A binder for this site on the Tox-MPTase3 domain-containing protein from Pseudomonadota has to match several kinds of chemistry at once. Leucines, isoleucines and valines lie beside histidines and charged side chains, and the surface runs across helices, strands and loops. The starting binder is a 66-residue minibinder with four helices. All structures and binding effects described here are computed predictions, and none has been measured.

Target sequence: MQLSDDTAKKFPKMLYYVKINMPQVAEVQKIVNAIQKLAGKTTKETIKNALKWGQGPTITVVKNLRCAGKKAYGCYTWNSNELRVDEKLVRDFEAGKGLVSMKNGKQVYLLGVTILHELTHWADAQDGVDDEVPGDPSNEEGEAYEKGVYGEVLG

Starting binder: EDLLSRFGSSPRDRRIARFMLYLAARLASSGDPRAAAVFGAPPSDGPVVELDEDDPEFREFLRELD

Modelled complex:
């Protein structure tokens, strides 16, 4: 993943996080597998390469981020090479804040979960144009049906 | 609840966020320093999320990762 020079200057702890810590995640097989599974049809190599510093999408920090009119920690614009994250979330991370506690007392950095959530959408977009019929019993078949119905309505 | 809505409004967005939160929490405490570097942190005063880690959908997801 990448940061602009301006972002890197403004958020030095975020820079270290994205440049040094995030690439180590590429060696955590369960994380790579999870992103691949959640994204649908993509390769582990696509995900691992995106986690390297200087490759894959650019993370953009946005003041008062809104996605589809709603406040959000992050969002991905389809077919872009940009992951957007909310500035307050980044500033909290810079201040040693921005943690969420699980019921069992485990704590995680919200910024890290947010970045990987948006990376999952990015990875989906890399192979999402392949005409794969979902074998998953969940909502994937419903999405294909909606797209088909929408096209008929316009015709 | 409010936390998950900040990841998106669709059920898919919320499922991804839920599963990433659960997985991040599990791996942060797994003893893997690479996962701890990204997800783990010193104790802080952050909000507590009441997520059901025994969610059958999440357990199925975990089985399929292996």
């Amino acid at each position: 993943m990448q940061l602009s020079d301006d972002t890197a200057k403004k958020f030095p702890k975020m820079l270290y996080y994205v440049k040094i810590n995030m690439p180590q995640v590429a060696e955590v097989q369960k994380i790579v597998n999870a992103i691949q599974k959640l994204a649908g049809k993509t390769t582990k190599e696509t995900i691992k390469n995106a986690l390297k510093w200087g490759q894959g999408p650019t993370i953009t920090v946005v003041k008062n981020l809104r996605c589809a009119g709603k406040k959000a920690y992050g969002c991905y614009t389809w077919n872009s090479n940009e992951l957007r994250v909310d500035e307050k979330l980044v500033r909290d991370f810079e201040a040693g804040k921005g943690l969420v506690s699980m019921k069992n007392g485990k704590q995680v950095y919200l910024l890290g979960v947010t970045i990987l959530h948006e990376l999952t959408h990015w990875a989906d977009a890399q192979d999402g144009v392949d005409d794969e019929v979902p074998g998953d019993p969940s909502n994937e078949e419903g999405e294909a049906y909606e797209k088909g119905v929408y096209g008929e309505v316009l015709g | 609840e409010d936390l998950l809505s900040r990841f998106g409004s669709s059920p898919r967005d919320r499922r991804i966020a839920r599963f990433m939160l659960y997985l991040a929490a599990r791996l942060a405490s797994s003893g893997d320093p690479r996962a701890a570097a990204v997800f783990g942190a010193p104790p802080s005063d952050g909000p507590v999320v009441e997520l059901d880690e025994d969610d059958p959908e999440f357990r199925e997801f975990l089985r399929e990762l292996d």

Each step applies one or more substitutions to the baseline, meaning the best design up to that point.

The first step is R34→A, in the binder's third helix. The arginine lies against target Q24 and E27 and hydrogen-bonds to the E27 backbone. The predicted effect on binding, judged against the baseline, is neutral. Alanine keeps only the Q24 contact, which suggests that the arginine's hydrogen bond adds little. The starting design remains the baseline.

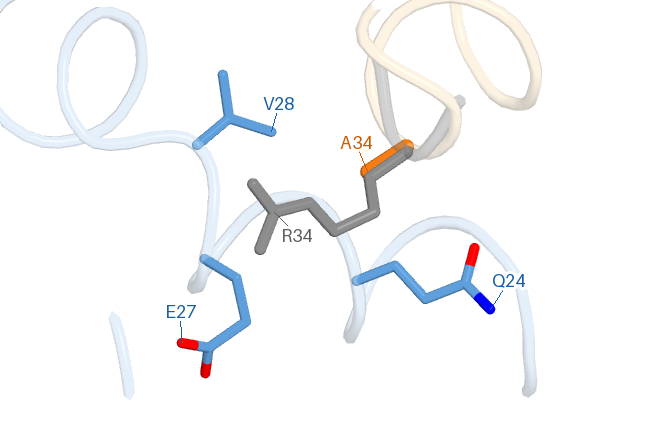
R34→A near target Q24, E27 and V28, with the old side chain in gray, the new one in orange and target residues in blue. In every panel, a dashed line is a polar contact in that particular model; the description keeps to bonds found in a majority of the models.

Next comes M20→W + A25→V + L62→F. In the binder's second helix, M20 touches target I35, L38 and L116, and A25 touches target M102 and K106. Binder L62, in the fourth helix, has no consistent partner. With these substitutions, the complex is predicted to form more readily. Tryptophan keeps the methionine's partners, adds target I31, A34 and H117, and hydrogen-bonds to target T120. Valine keeps the alanine's partners, and phenylalanine reaches target K30. A broad ring with an NH donor plausibly suits a nonpolar hollow bordered by a hydroxyl, though the credit cannot be divided among the three changes. This becomes the baseline.

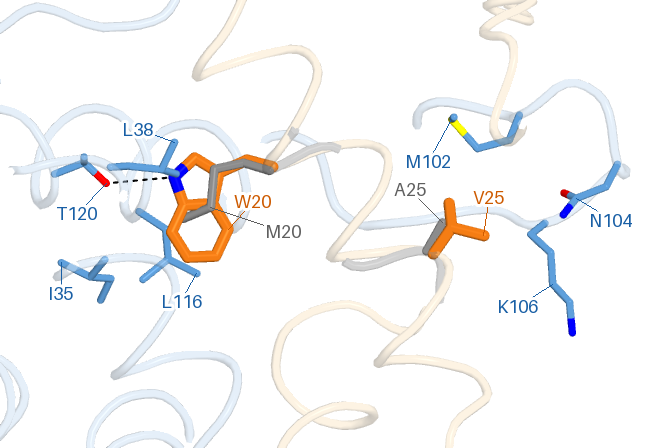
M20→W and A25→V with target I35, L38, M102, K106, L116 and T120.

In F19→I + F39→Y, binder F19 only grazes target L38. Binder F39, in the third helix, rests on target I31 and L116 and makes a backbone hydrogen bond with target Y109. This variant is predicted to bind far worse. Isoleucine settles against target L38, while tyrosine keeps the backbone bond and L116 but exchanges I31 for V108. A hydroxyl may be costly in such nonpolar surroundings, although position 19 could contribute too. Both substitutions are dropped.

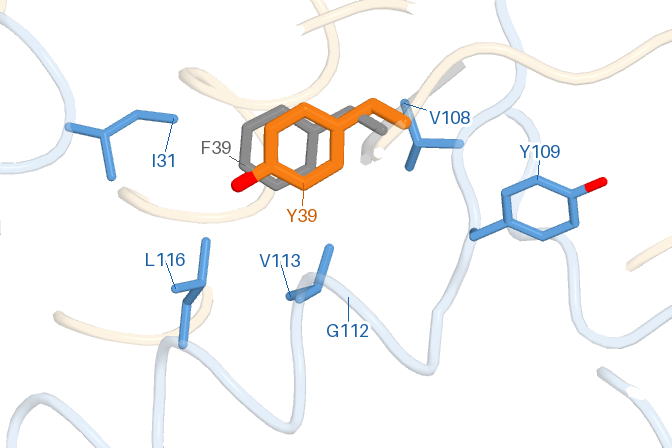
F39→Y among target I31, V108, Y109, V113 and L116.

The following step is R6→K + R34→I + P42→V. Binder R6, in the first helix, lies along the target loop of K71, A72 and Y73. Binder R34 now touches target Q24, E27 and V28, and P42, in the binder's long loop, touches target Y109. Per the model, binding moves downward. Lysine retains only Y73, including a backbone hydrogen bond, isoleucine loses E27, and valine leaves Y109. Each covers less of its original patch, which may account for the result. The baseline stands.

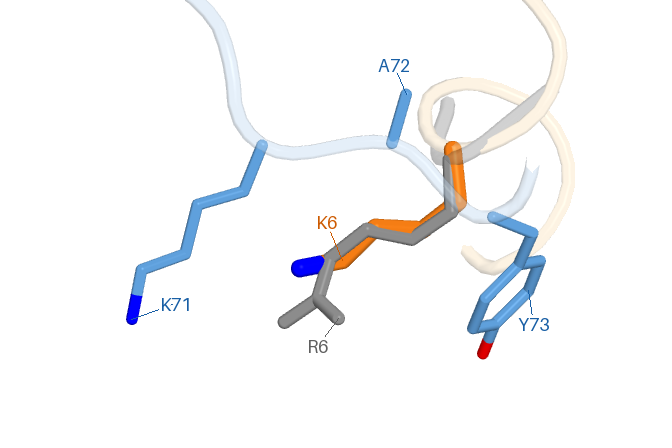
R6→K beside target K71, A72 and Y73.

F39→M alone replaces the ring that sits against target I31 and L116. In terms of predicted binding, it is a large step backward. Methionine keeps L116 and the backbone bond to target Y109 but loses I31, and binder Y22 and V25 lose contacts with target M102 and K106, respectively. Since methionine is also nonpolar, shape probably matters here as well as hydrophobicity. Neither replacement for phenylalanine reaches I31, and F39 stays.

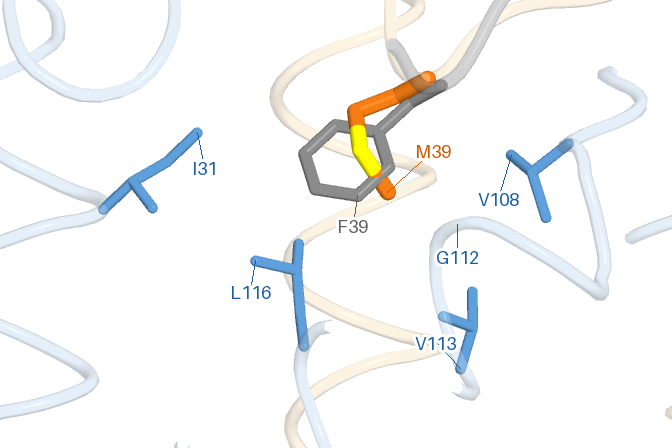
F39→M among target I31, V108, V113 and L116.

V25→A + A41→L changes two residues facing the target's strands. Binder V25 touches target M102 and K106, and A41, in the long loop, touches target L99, V108 and Y109. The computed effect on binding is a reduction. Alanine at 25 loses M102, and leucine at 41 keeps only Y109 despite its size, perhaps because it cannot sit as close to the strands. A new salt bridge from binder E53 to target K106 evidently does not compensate. The pair is set aside.

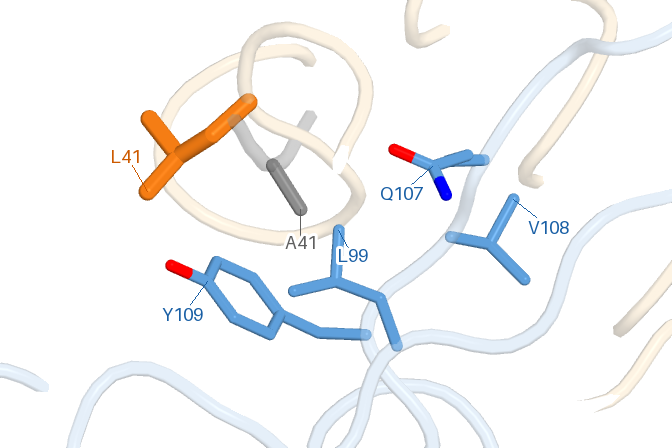
A41→L near target L99, Q107, V108 and Y109.

R34→I + P42→V + V48→G acts on the binder residues touching target Q24, E27 and V28 (R34), Y109 (P42) and S101 (V48). With these changes, the complex is expected to form less readily. Isoleucine trades target E27 for target V25, and the new valine makes a backbone hydrogen bond with target Q107. However, glycine hardly reaches S101, and binder A41 loses target L99 and Y109. Removing a proline and adding a glycine may loosen the loop, though neither change is tested alone. The baseline is unchanged.

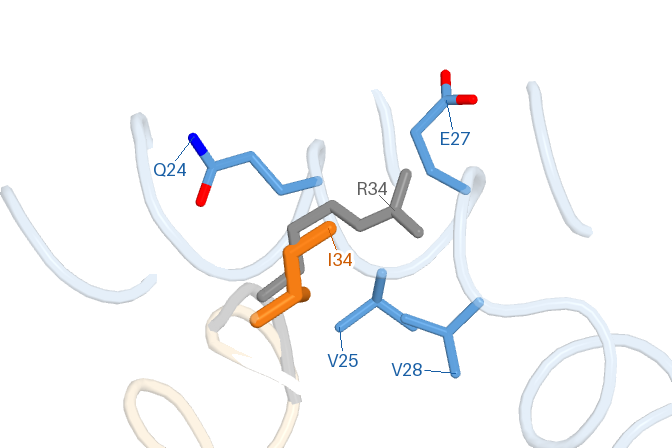
R34→I near target Q24, V25, E27 and V28.

R15→L + S29→T alters two marginal contacts of the second helix, where R15 brushes target L38 and S29 brushes target K106. The variant is predicted to bind worse. Threonine meets K106 more fully, and leucine finds no lasting partner. Elsewhere, binder F19 and F39 gain nonpolar contacts, but binder R12 loses its salt bridge to target D124, and binder F61 and F62 lose target A34 and K30, respectively. These indirect losses may be the cause. Neither substitution is kept.

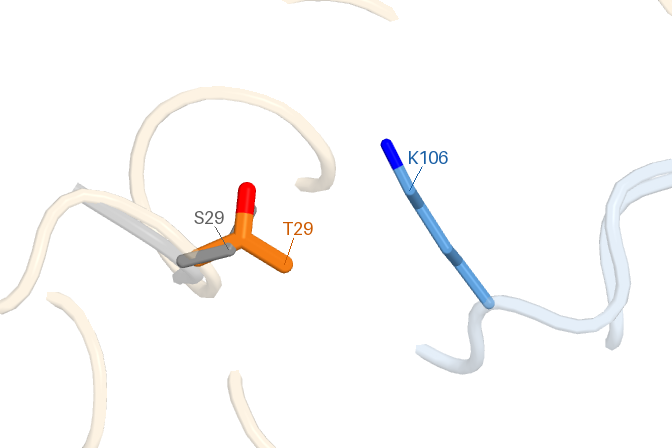
S29→T beside target K106.

In A41→G + D66→N, the alanine touches target L99, V108 and Y109, and the binder's C-terminal aspartate forms a salt bridge with target K30. Per the model, binding moves upward. Glycine makes only faint contact, and asparagine replaces the salt bridge with a hydrogen bond to K30. Binder V25 and F39 both gain target V108, while binder D13 exchanges a hydrogen bond to target H117 for one to the backbone of target G155. Removing the methyl group may let neighbors settle against the strand, but the asparagine could also be responsible. The pair enters the baseline.

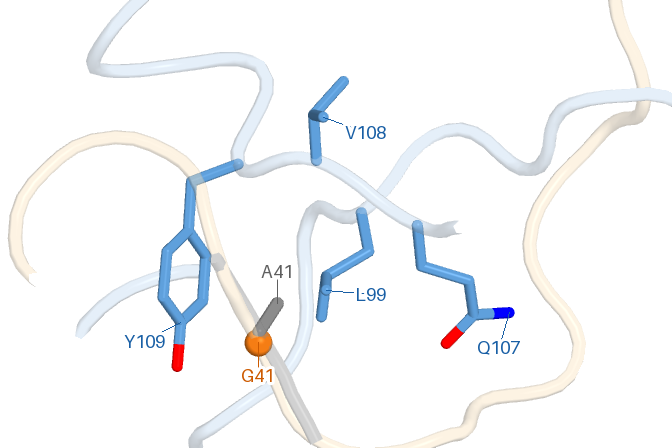
A41→G near target L99, Q107, V108 and Y109.

V38→I + G40→A flanks binder F39. In the third helix, V38 touches target N21, M22 and V25, and its backbone hydrogen-bonds to target Y17. Binder G40 skims target Q107 and Y109. In terms of predicted binding, the pair is an improvement over the baseline. Isoleucine keeps the valine's contacts and also leans on Y17, while alanine stays largely clear of the target. Binder F39 loses target I31 and V113 in this structure, so the contacts explain the gain only partly. Fuller packing at 38 or a stiffer backbone at 40 could each help, and both substitutions are carried forward.

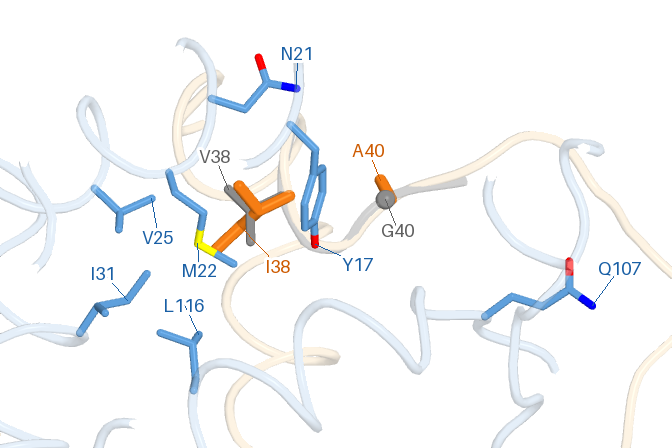
V38→I and G40→A with target Y17, N21, M22, V25 and Q107.

R34→A returns on the updated baseline, where the arginine touches target Q24, E27 and V28. Its predicted effect on binding is an improvement. Alanine again keeps only Q24, while binder V49 gains target M102 and binder E53 gains target N104. These distant contacts offer no clear explanation. The same substitution is neutral in the starting design, so its value seems to depend on the rest of the binder. A34 joins the baseline.

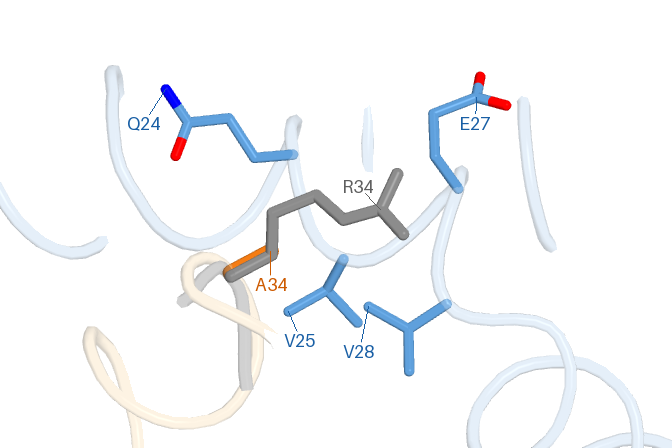
R34→A near target Q24, V25, E27 and V28.

R12→Y replaces a second-helix arginine that hydrogen-bonds to the backbone of target L38 and forms a salt bridge with target D124. With this substitution, the complex is predicted to form less readily. Tyrosine preserves the hydrogen bond but has no charge to offer D124, and binder I16 loses target T120. The missing ion pair is the likeliest reason. R12 is retained.

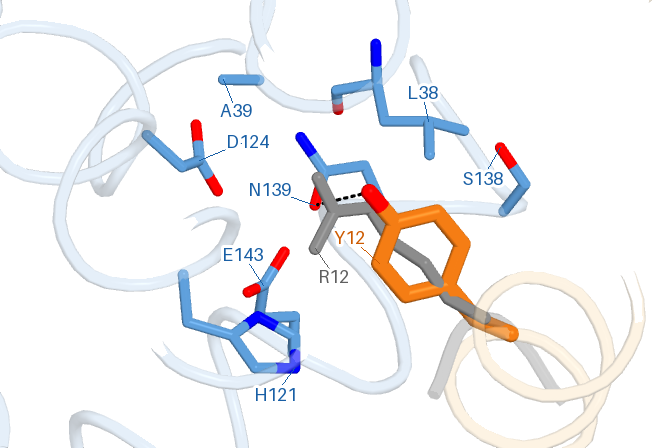
R12→Y near target L38, H121 and D124.

I16→H + V25→A + I38→V changes three branched, nonpolar binder residues. I16, in the second helix, touches target L38, H117 and T120. Binder V25 touches target M102, K106 and V108, and I38 touches target Y17, N21, M22 and V25. This interface is computed to bind worse. Histidine keeps only L38 and alanine only K106, whereas valine keeps all the isoleucine's partners. Binder W20 also loses its hydrogen bond to target T120. The contacts point toward positions 16 and 25 without separating them. The baseline stays as it is.

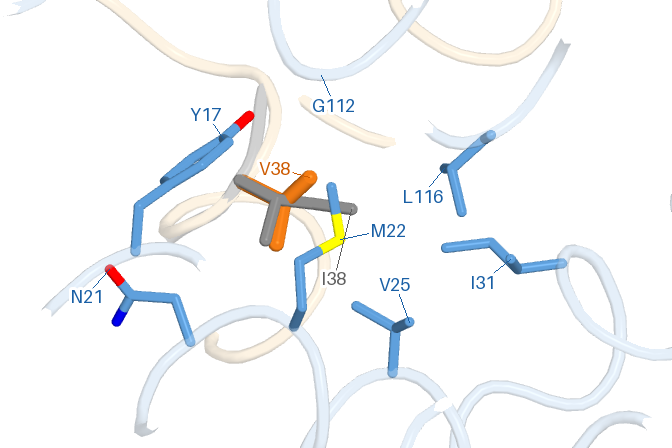
I38→V among target Y17, N21, M22 and V25.

In D13→T + D32→Y, binder D13 hydrogen-bonds to target H121 and, through its backbone, to target H117. Binder D32, in a loop, just reaches target V28. Per the model, binding moves downward. Threonine keeps the backbone bond and touches target H121 and G155, but the hydrogen bond to H121 is gone. Tyrosine lies against target V28 and K30. The added surface contact may be worth less than a carboxylate paired with histidine, though either substitution could carry the cost. Both aspartates stay.

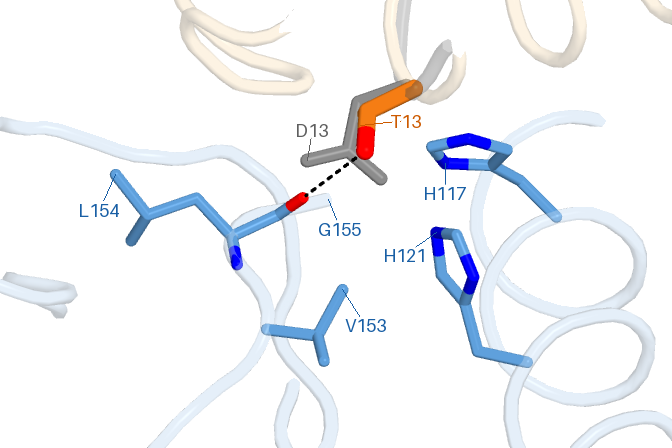
D13→T near target H117, H121 and G155.

I16→E puts a charge where isoleucine touches target L38, H117 and T120. In terms of predicted binding, it is a step backward from the baseline. Glutamate keeps only L38, and binder D13 loses its backbone bond to H117, just as in the variant with histidine at 16. Despite the nearby target histidines, this spot appears to favor a nonpolar side chain. The isoleucine remains.

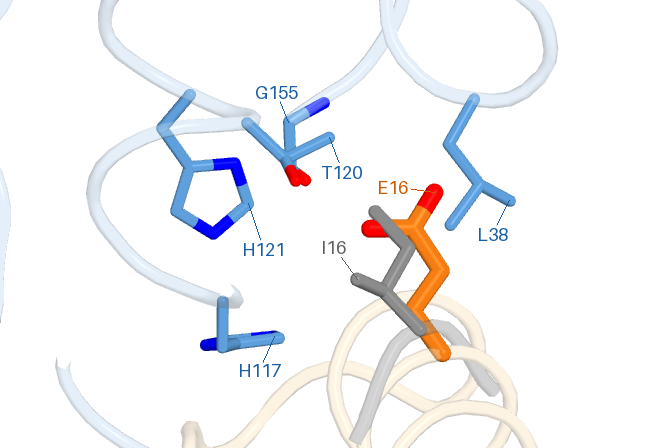
I16→E among target L38, H117, T120 and H121.

R6→F + V49→D involves opposite ends of the binder's sequence. R6 lies along target K71, A72 and Y73. In the long loop, V49 touches target V100 and M102 and pairs its backbone with target S101. The modelled effect on binding is a reduction. Phenylalanine preserves the arginine's contacts, but aspartate keeps none of the valine's, and binder S44 loses its hydrogen bond to target Q107. Position 49 is the likelier cause, since aspartate suits neither strand pairing nor nonpolar neighbors. The pair is not adopted.

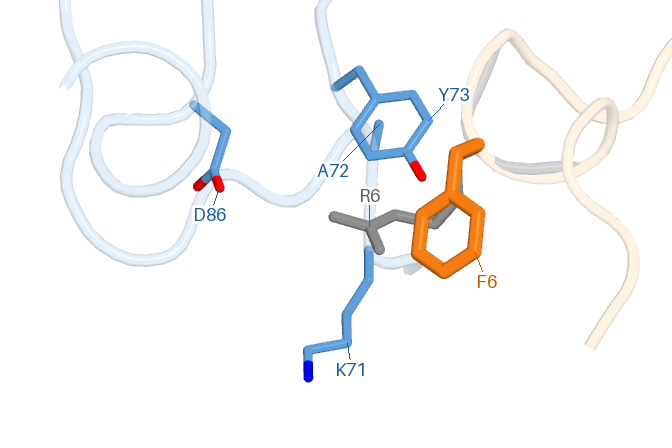
R6→F beside target K71, A72 and Y73.

F7→A removes a first-helix ring that sits among target Y73, L110, V113, T114 and H117. With this substitution, the complex is predicted to form far less readily. Alanine makes no stable contact, binder R6 loses target K71 and its backbone bond to Y73, and binder D13 loses its backbone bond to H117. The ring probably anchors this end of the binder and positions the nearby hydrogen bonds. F7 is kept.

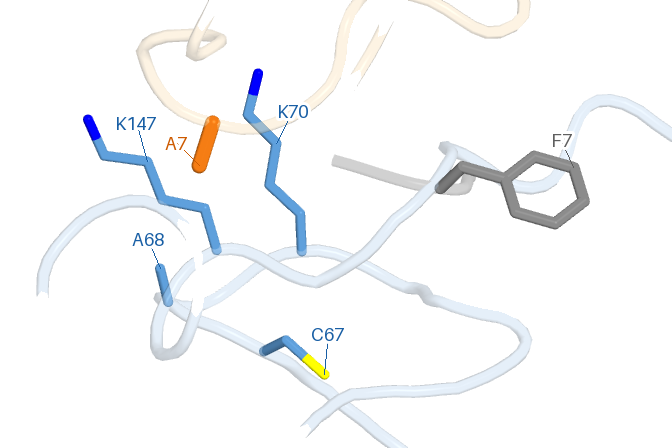
F7→A with the earlier binder overlaid on the new pose, showing target C67, A68, K70 and K147.

The best design overall is the baseline reached with the second R34→A step, and it carries M20→W + A25→V + R34→A + V38→I + G40→A + A41→G + L62→F + D66→N. It is predicted to bind far better than the starting design, and its interface is modelled with confidence.

Final binder: EDLLSRFGSSPRDRRIARFWLYLAVRLASSGDPAAAAIFAGPPSDGPVVELDEDDPEFREFFRELN

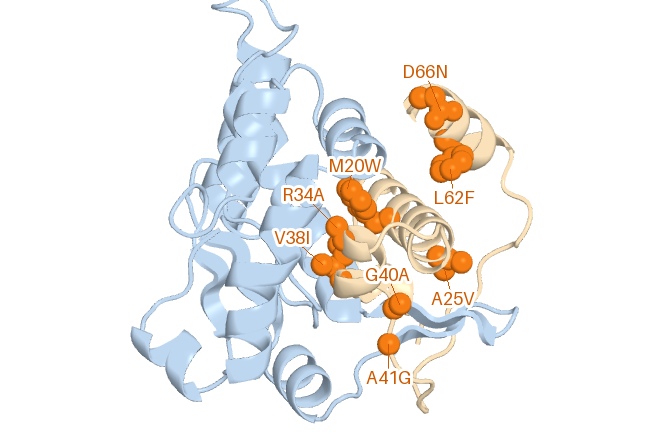
The final complex, with the target in pale blue, the binder in pale orange and side chains that differ from the start as orange spheres.

The predictions favor aromatic anchors in the target's nonpolar patches. The clearest are binder F7, between target Y73 and the helix bearing V113, and binder F39, against target I31, V108 and L116. Binder W20, spanning target I35, L38 and L116 and hydrogen-bonding to T120, belongs with them, though its evidence comes from a combined step. Around these, branched nonpolar side chains are favored at binder position 16 and, less certainly, at 25, 38 and 49.

Among polar contacts, the predictions favor binder R12 opposite target D124 and probably binder D13 opposite target H121, along with backbone pairing to target Y73, S101 and Y109. The best design has small residues at binder positions 34, 40 and 41 and manages without a salt bridge to target K30. The changes to avoid are trimming or reshaping the rings at binder positions 7 and 39, putting polar or charged groups at 16, and removing the positive charge at 12. Combined steps also argue against an acid at 49, bulk at 41 and replacing the proline at 42.